Mutating a minibinder against a methyltransferase type 11 domain-containing protein

The binder covers a surface made mostly of beta strands, where hydrophobic side chains lie among polar and charged ones. This surface belongs to a methyltransferase type 11 domain-containing protein from Dikarya.

Target sequence: MAEREAALDLEWQVMDVRDLKFPDKSFDIAIDKGTLDAMLHGSLWDPEDDVKENTKAYVDEVARILRPGGAWLYVTYRQPHFLKPMLARPDMWSLHVESLEDVPGSFEYFGFVMTKLITA

The 75-residue starting binder: RLTVIPNGRIRVTVELGEEDEPPLDPDPADDPPDEIRIRIIRREDGLTLYIEDGDERLRLEVRDLPPPEDFIVRV

The two are predicted to dock like this:
């Protein structure tokens, strides 16, 4: 259940993330927990063609709908070494990664922050 | 504006607030085990993202952003 003070619109939509029905440059912040990870089934070293196509489509759509200076926040348990090549768009956004958990015995998550360049 | 695109989860809670606001639901201890709770706290030059997913409690702080107004969340 999503509840806000009276000033913010809340909208629930079912949509294929590979074809987001929003105009270019319409969001300041995009957040993902679980969706990209679900697309990455199979081999990490030699992904199947459909995995590569689906992830490219999703990543390109997020880059399209973000405003310059906006950011994509992606939270995952997968290792950053495998994810950086899929997420890197040097002409579109910068990419930062931080560990969200360093307490012994805790499952480690990572936060990726892709910040869309002002020039993009 | 806050747009949420769910990904097959049964229970999803997404909240957007300001740094000095009290939490709407501060104790999710009795939530169902398959609930994911996302809280976005806006700050003057950034935001803090909190995610509660089962036993996981995750915090991501992002700085040096323009004041964010339009959000899309995929969970």
């Amino acid at each position: 259940m999503a509840e806000r003070e009276a000033a913010l619109d809340l909208e629930w939509q079912v949509m294929d993330v590979r074809d987001l029905k929003f105009p270019d440059k319409s969001f300041d912040i995009a957040i993902d927990k679980g969706t990209l990870d679900a697309m990455l089934h199979g081999s990490l070293w030699d992904p199947e063609d459909d995995v590569k196509e689906n992830t490219k489509a999703y990543v390109d759509e997020v880059a399209r709908i973000l405003r310059p200076g906006g950011a994509w926040l992606y939270v995952t348990y997968r290792q950053p070494h495998f994810l950086k090549p899929m997420l890197a768009r040097p002409d579109m956004w910068s990419l930062h990664v931080e560990s969200l958990e360093d307490v012994p015995g805790s499952f480690e998550y990572f936060g990726f922050v892709m910040t869309k360049l002002i020039t993009a | 504006r806050l747009t949420v695109i769910p990904n097959g989860r049964i229970r999803v809670t997404v909240e957007l607030g300001e740094e000095d606001e009290p939490p709407l639901d501060p104790d999710p201890a009795d939530d169902p085990p398959d609930e994911i709770r996302i809280r976005i706290i806006r700050r003057e030059d950034g935001l803090t993202l909190y995610i509660e997913d089962g036993d996981e409690r995750l915090r991501l702080e992002v700085r040096d952003l323009p004041p964010p107004e339009d959000f899309i969340v995929r969970v």

The binder's first strand pairs with the target's backbone around E11 and Q13, and its sixth strand pairs along target D28 to K33. All structures and binding effects here are model predictions, and experiments might show otherwise. Each variant mutates the running best, initially the starting binder, and is compared with it.

1. Were the binder to take on I51->V + V73->N, the predicted result would be a large loss of binding. Beforehand, binder I51 rests against target K33 and V75, and binder V73 against target I31. The variant has no reliable placement, so its contacts are unknown. Both mutations reduce hydrophobic surface, a plausible cause, but neither can be singled out.

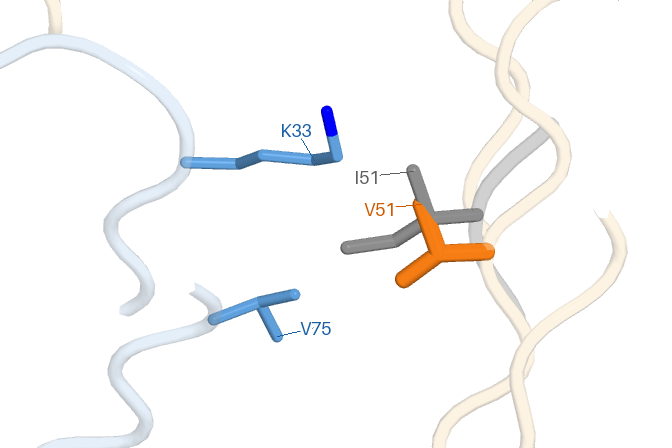
Binder I51->V beside target K33 and V75, with the old side chain gray, the new one orange and target residues blue. Dashes in these pictures mark polar contacts in a single prediction; the text counts only contacts that most of the models share.

2. If we introduce T3->V + N7->Q, what we see is tighter predicted binding. In the first strand, binder V3 keeps threonine's contact with target F27 and adds E11, Q13 and F22. In the following loop, Q7 hydrogen-bonds to target T35, which the shorter asparagine only grazed. Binder R1 also gains a salt bridge to target E11 and contact with F22. A nonpolar valine beside aromatic rings and a longer amide could each help, and both mutations are carried forward.

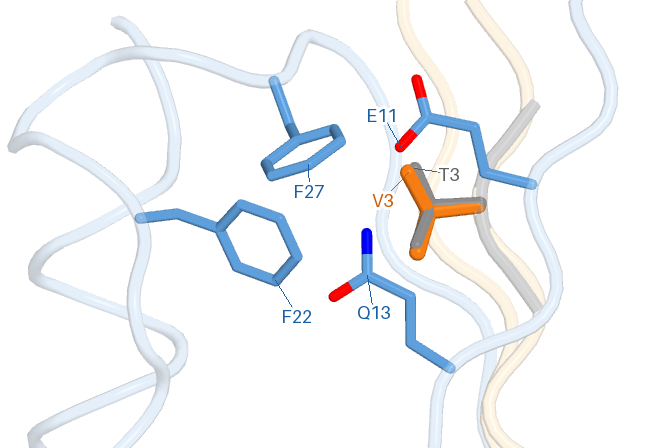
Binder T3->V with target E11, Q13, F22 and F27.

3. Under V12->F + E15->Q, modelled binding is far worse. In the binder's second strand, position 12 still touches target W12, while position 15 has no stable partner before or after. The binder shifts, however, and its R1 and L2 lose their salt bridge to target E11 and packing against L10, respectively. This disturbance of the first strand may explain the loss.

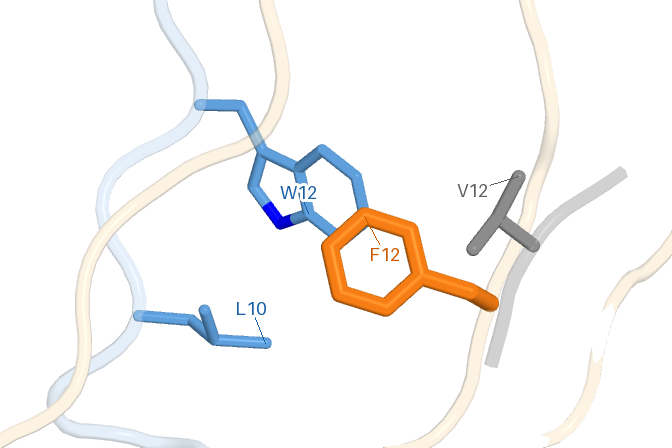
Binder V12->F near target L10 and W12.

4. If the binder takes on D53->S + R74->L, its engagement with the target is predicted to be enhanced. Binder S53 gives up a salt bridge to target K33. In the sixth strand, L74 retains arginine's backbone pairing and contacts with target V17 and T35, and the backbones of binder L74 and V75 now bond to T35. Leucine may suit this partly hydrophobic site, though its effect is not isolated. Both mutations join the running best.

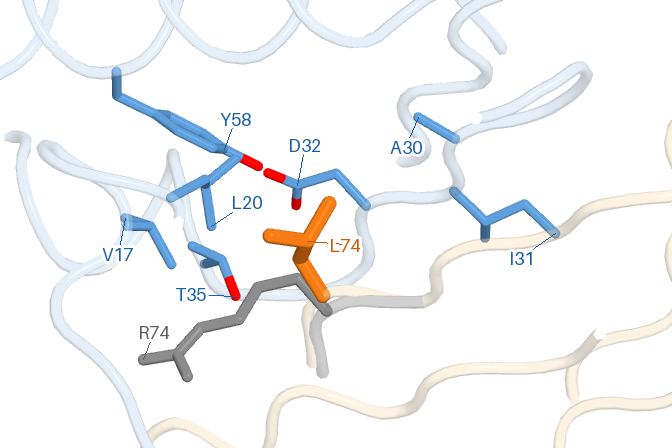
Binder R74->L among target V17, I31, T35 and Y58.

5. With I36->V + D70->T, the expected result would be essentially no change in binding. Binder position 36 loses only a glancing contact with target K33. T70 trades aspartate's salt bridge to target R67 for hydrogen bonding to target D28, and removes a negative charge beside that residue. These effects may cancel, and the running best stays.

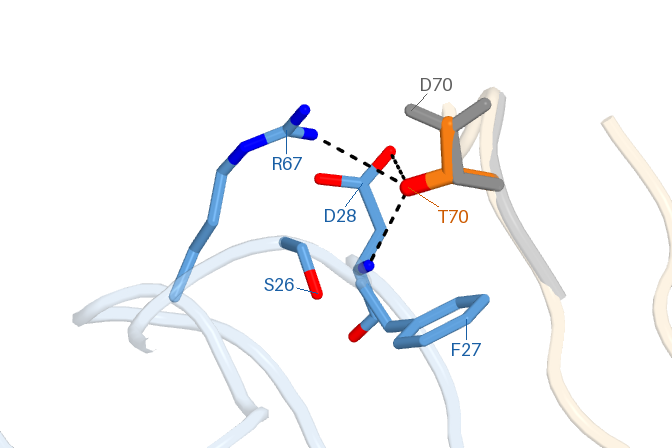
Binder D70->T with target F27, D28 and R67.

6. If we introduce L2->V + R9->P, predicted binding holds steady. Like leucine, binder V2 touches target L10 and pairs with the backbone of E11, and it also pairs with target D9. Binder loop position 9 has no lasting contact either way. A smaller aliphatic residue seems sufficient at position 2, but neither mutation is kept.

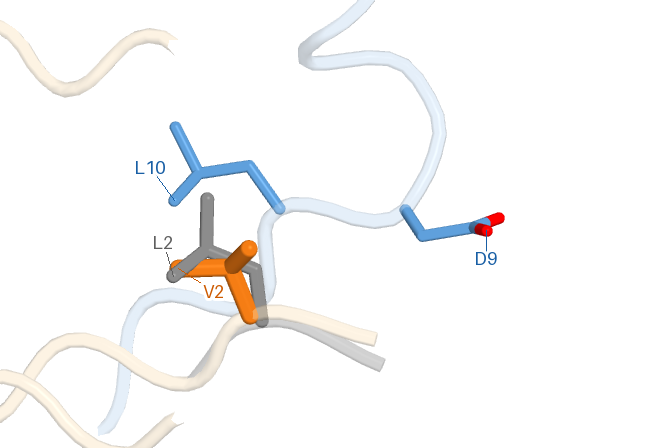
Binder L2->V beside target D9 and L10.

7. Under E56->R + D70->E, computed binding is about the same. In the fifth strand, binder R56 loses a hydrogen bond to target Y109 but gains a salt bridge to target D102 and a bond to the F107 backbone. Binder E70 preserves strand pairing while losing the salt bridge to target R67. The gains may offset the losses, and the pair is set aside.

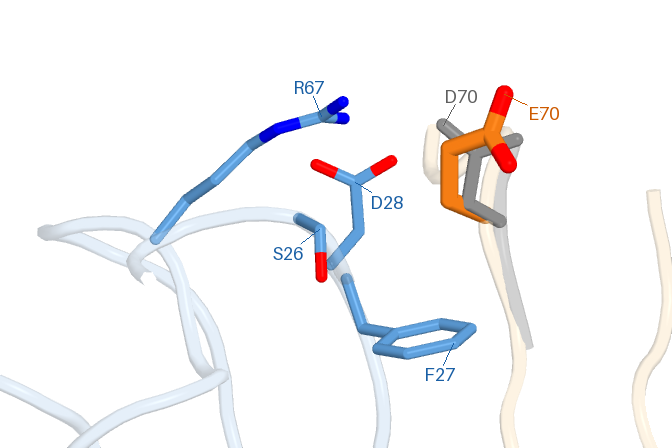
Binder D70->E with target F27, D28 and R67.

8. If the binder takes on Q7->K + V73->A, its engagement is expected to be severely impaired. Binder Q7 lay against target T35, whereas lysine only brushes T35 and A38. Binder A73 scarcely reaches target I31, which valine covered. Variant 1 also replaced this valine, suggesting that covering I31 matters, although neither variant changes it alone.

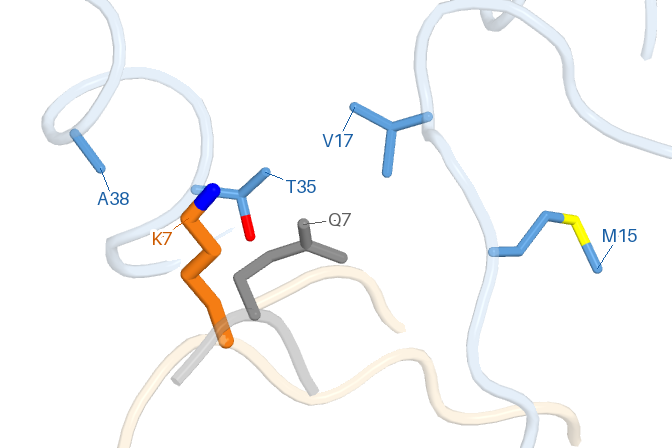
Binder Q7->K near target M15, V17, T35 and A38.

9. Were the binder to adopt P6->K + F71->Y, the prediction would be no real change in binding. Binder K6 still lies against target W12 and, having the backbone NH that proline lacks, pairs with target Q13. Binder Y71 meets target I29 as phenylalanine did. Conserved packing may explain the even outcome, and the running best stands.

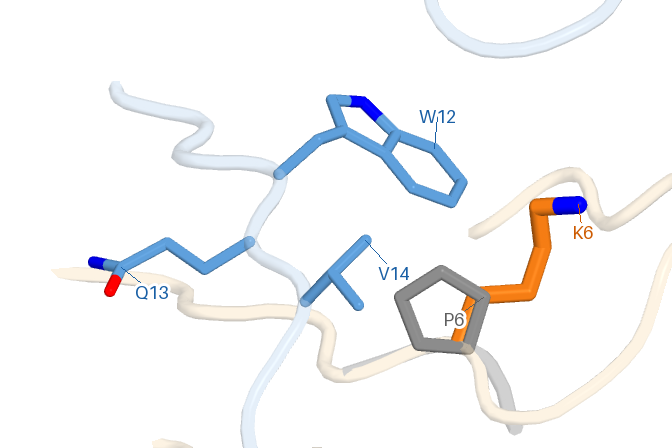
Binder P6->K alongside target W12, Q13 and V14.

10. If we introduce V12->W + L74->N, what the model shows is steady binding. Binder W12 keeps contact with the target's own W12, so bulk at this position is unlikely to explain variant 3 by itself. Binder N74 loses target V17 but hydrogen-bonds to target Y58 and preserves backbone pairing, apparently a fair exchange. Neither mutation is retained.

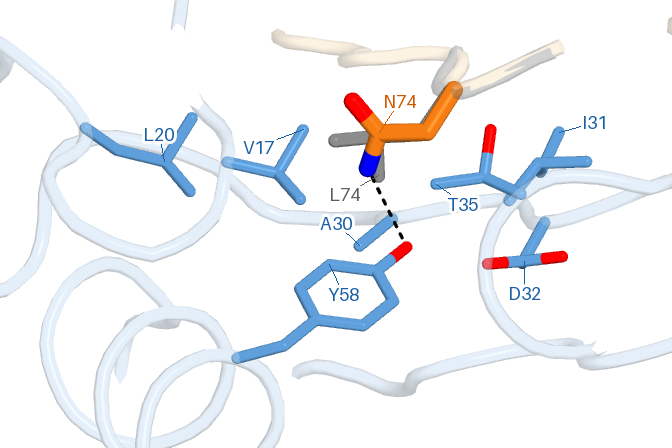
Binder L74->N among target V17, T35 and Y58.

11. Under L49->E + D70->F, predicted binding is much worse. Binder L49, in the fourth strand, had touched target I31 and L73, while D70 formed a salt bridge to target R67. No dependable complex emerges for the variant. Burying a carboxylate against hydrophobic residues is a likely penalty, though phenylalanine at the charged edge may contribute.

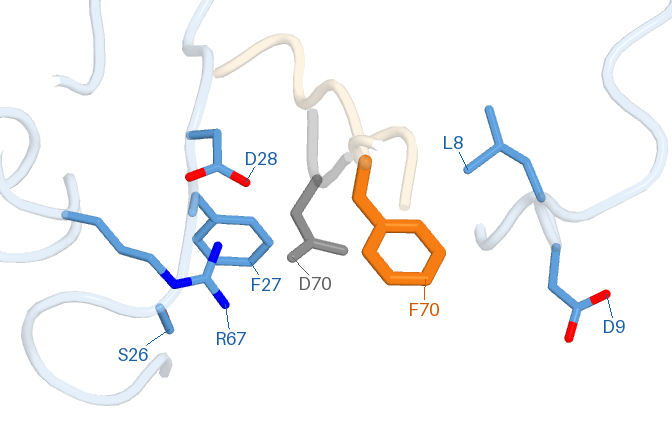
Binder D70->F with target F27, D28 and R67.

12. If the binder takes on L74->H + V75->H, its modelled engagement is greatly impaired. Neither histidine holds a stable contact, so the binder's tail loses its pairing with target I31 and K33 and its contacts with V17 and T35. Binder Q7 also leaves target T35. Adjacent bulky, polar rings may fit poorly at this strand end.

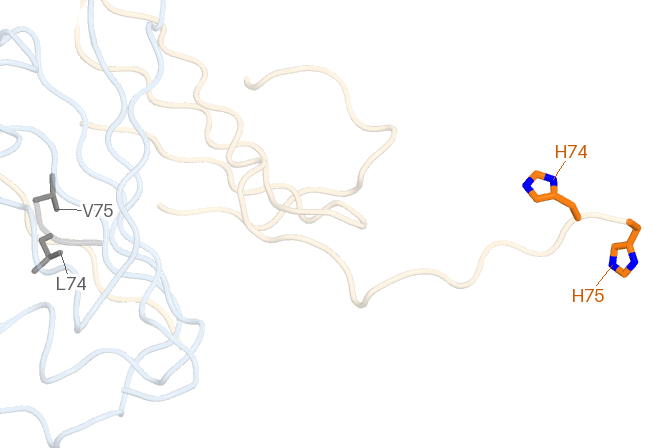
Binder L74->H + V75->H, with the old binder laid onto the new pose and no target residue near enough to draw.

13. Were the binder to take on L2->F + P6->V, the computed result would be a steep loss of binding. The binder shifts: F2 leaves target L10 and E11 for I29, and V6 leaves target W12 to skim K33 and T35. The first strand appears to slip from its site. Since valine at position 2 was tolerated, the larger ring is a suspect, but P6->V cannot be excluded.

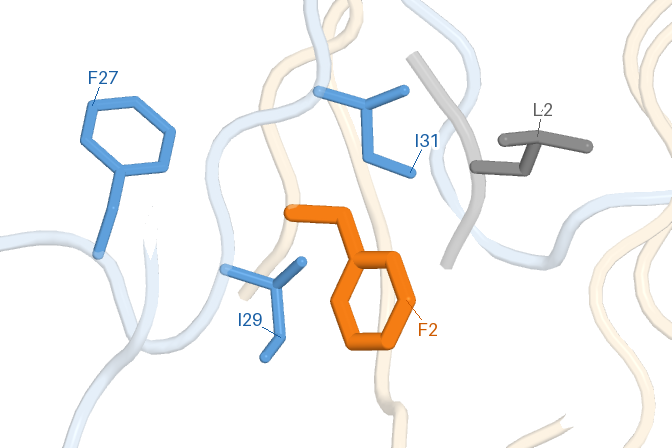
Binder L2->F near target F27, I29 and I31, with the old binder laid onto the new pose.

14. If we introduce L2->Y + I72->Q, we see far looser predicted binding. Binder Y2 keeps leucine's contacts with target L10 and E11. Binder Q72 maintains backbone pairing and touches target F27, but loses F22, A30 and I65. A polar amide probably cannot replace isoleucine in this hydrophobic pocket, although tyrosine may share the blame.

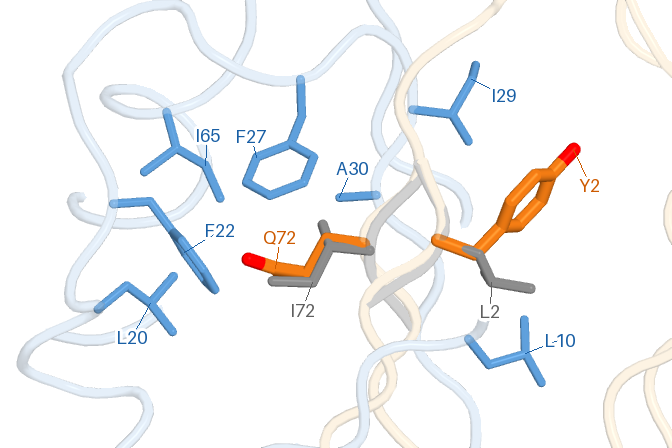
Binder I72->Q + L2->Y with target L10, F22, F27, A30 and I65.

15. Under L49->V + E69->D, modelled binding is largely unaffected. Binder V49 keeps target I31 but loses L73, as does binder L47. Loop residue D69 retains its backbone bond to target D28 while bringing a like charge close. Position 49 seems to tolerate a shorter nonpolar side chain, but the running best is unchanged.

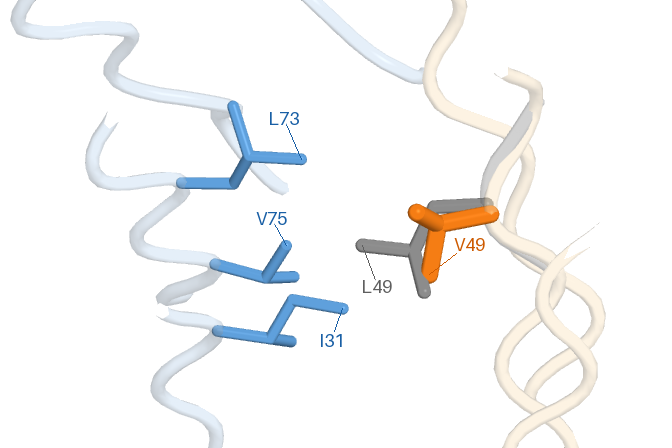
Binder L49->V beside target I31, L73 and V75.

16. If the binder takes on R1->Q + L47->S, its engagement is predicted to be sharply impaired. Neutral Q1 loses the salt bridge to target E11, and small, polar S47 loses leucine's contacts with target I29 and L73. Either loss could matter, and new contacts from binder I38 and I51 apparently do not compensate.

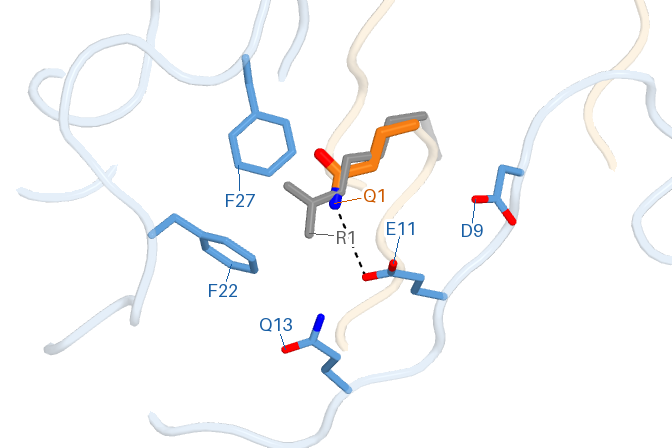
Binder R1->Q near target D9, E11 and F27.

The best design overall is variant 4, which carries T3->V + N7->Q + D53->S + R74->L and is predicted to bind better than the start.

Final sequence: RLVVIPQGRIRVTVELGEEDEPPLDPDPADDPPDEIRIRIIRREDGLTLYIESGDERLRLEVRDLPPPEDFIVLV

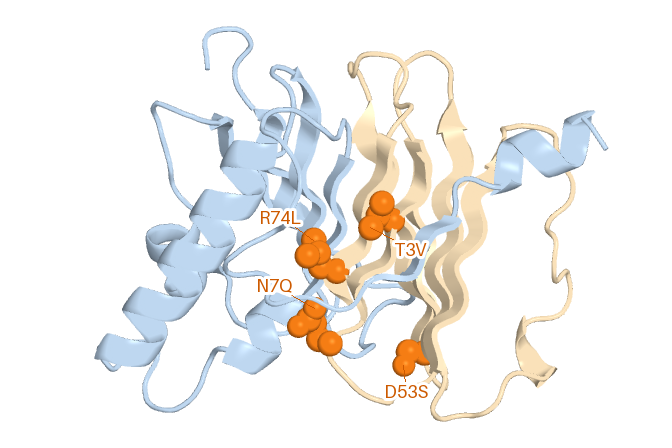
The whole final complex, with the target pale blue, the binder pale orange and side chains that differ from the start as orange spheres.

Against this target, the predictions favor backbone pairing through the binder's first and sixth strands, supported by hydrophobic packing. Because mutations came in pairs, individual preferences remain inferences. The core appears to want aliphatic side chains: binder I72 in the pocket of target F22, F27, A30 and I65, and binder L47, L49 and V73 over the patch of target I29, I31 and L73. Near the binder's N terminus, the favored residues are arginine at 1 for target E11, leucine or valine at 2 for target L10, valine at 3 for target F22 and F27, and glutamine at 7 for target T35. Binder position 74 accepts leucine or asparagine, and 70 accepts aspartate, glutamate or threonine, all with backbone pairing intact. The predictions argue against polar or charged residues in the core, alanine at 73, aromatic rings at 2, and paired histidines at the binder's tail.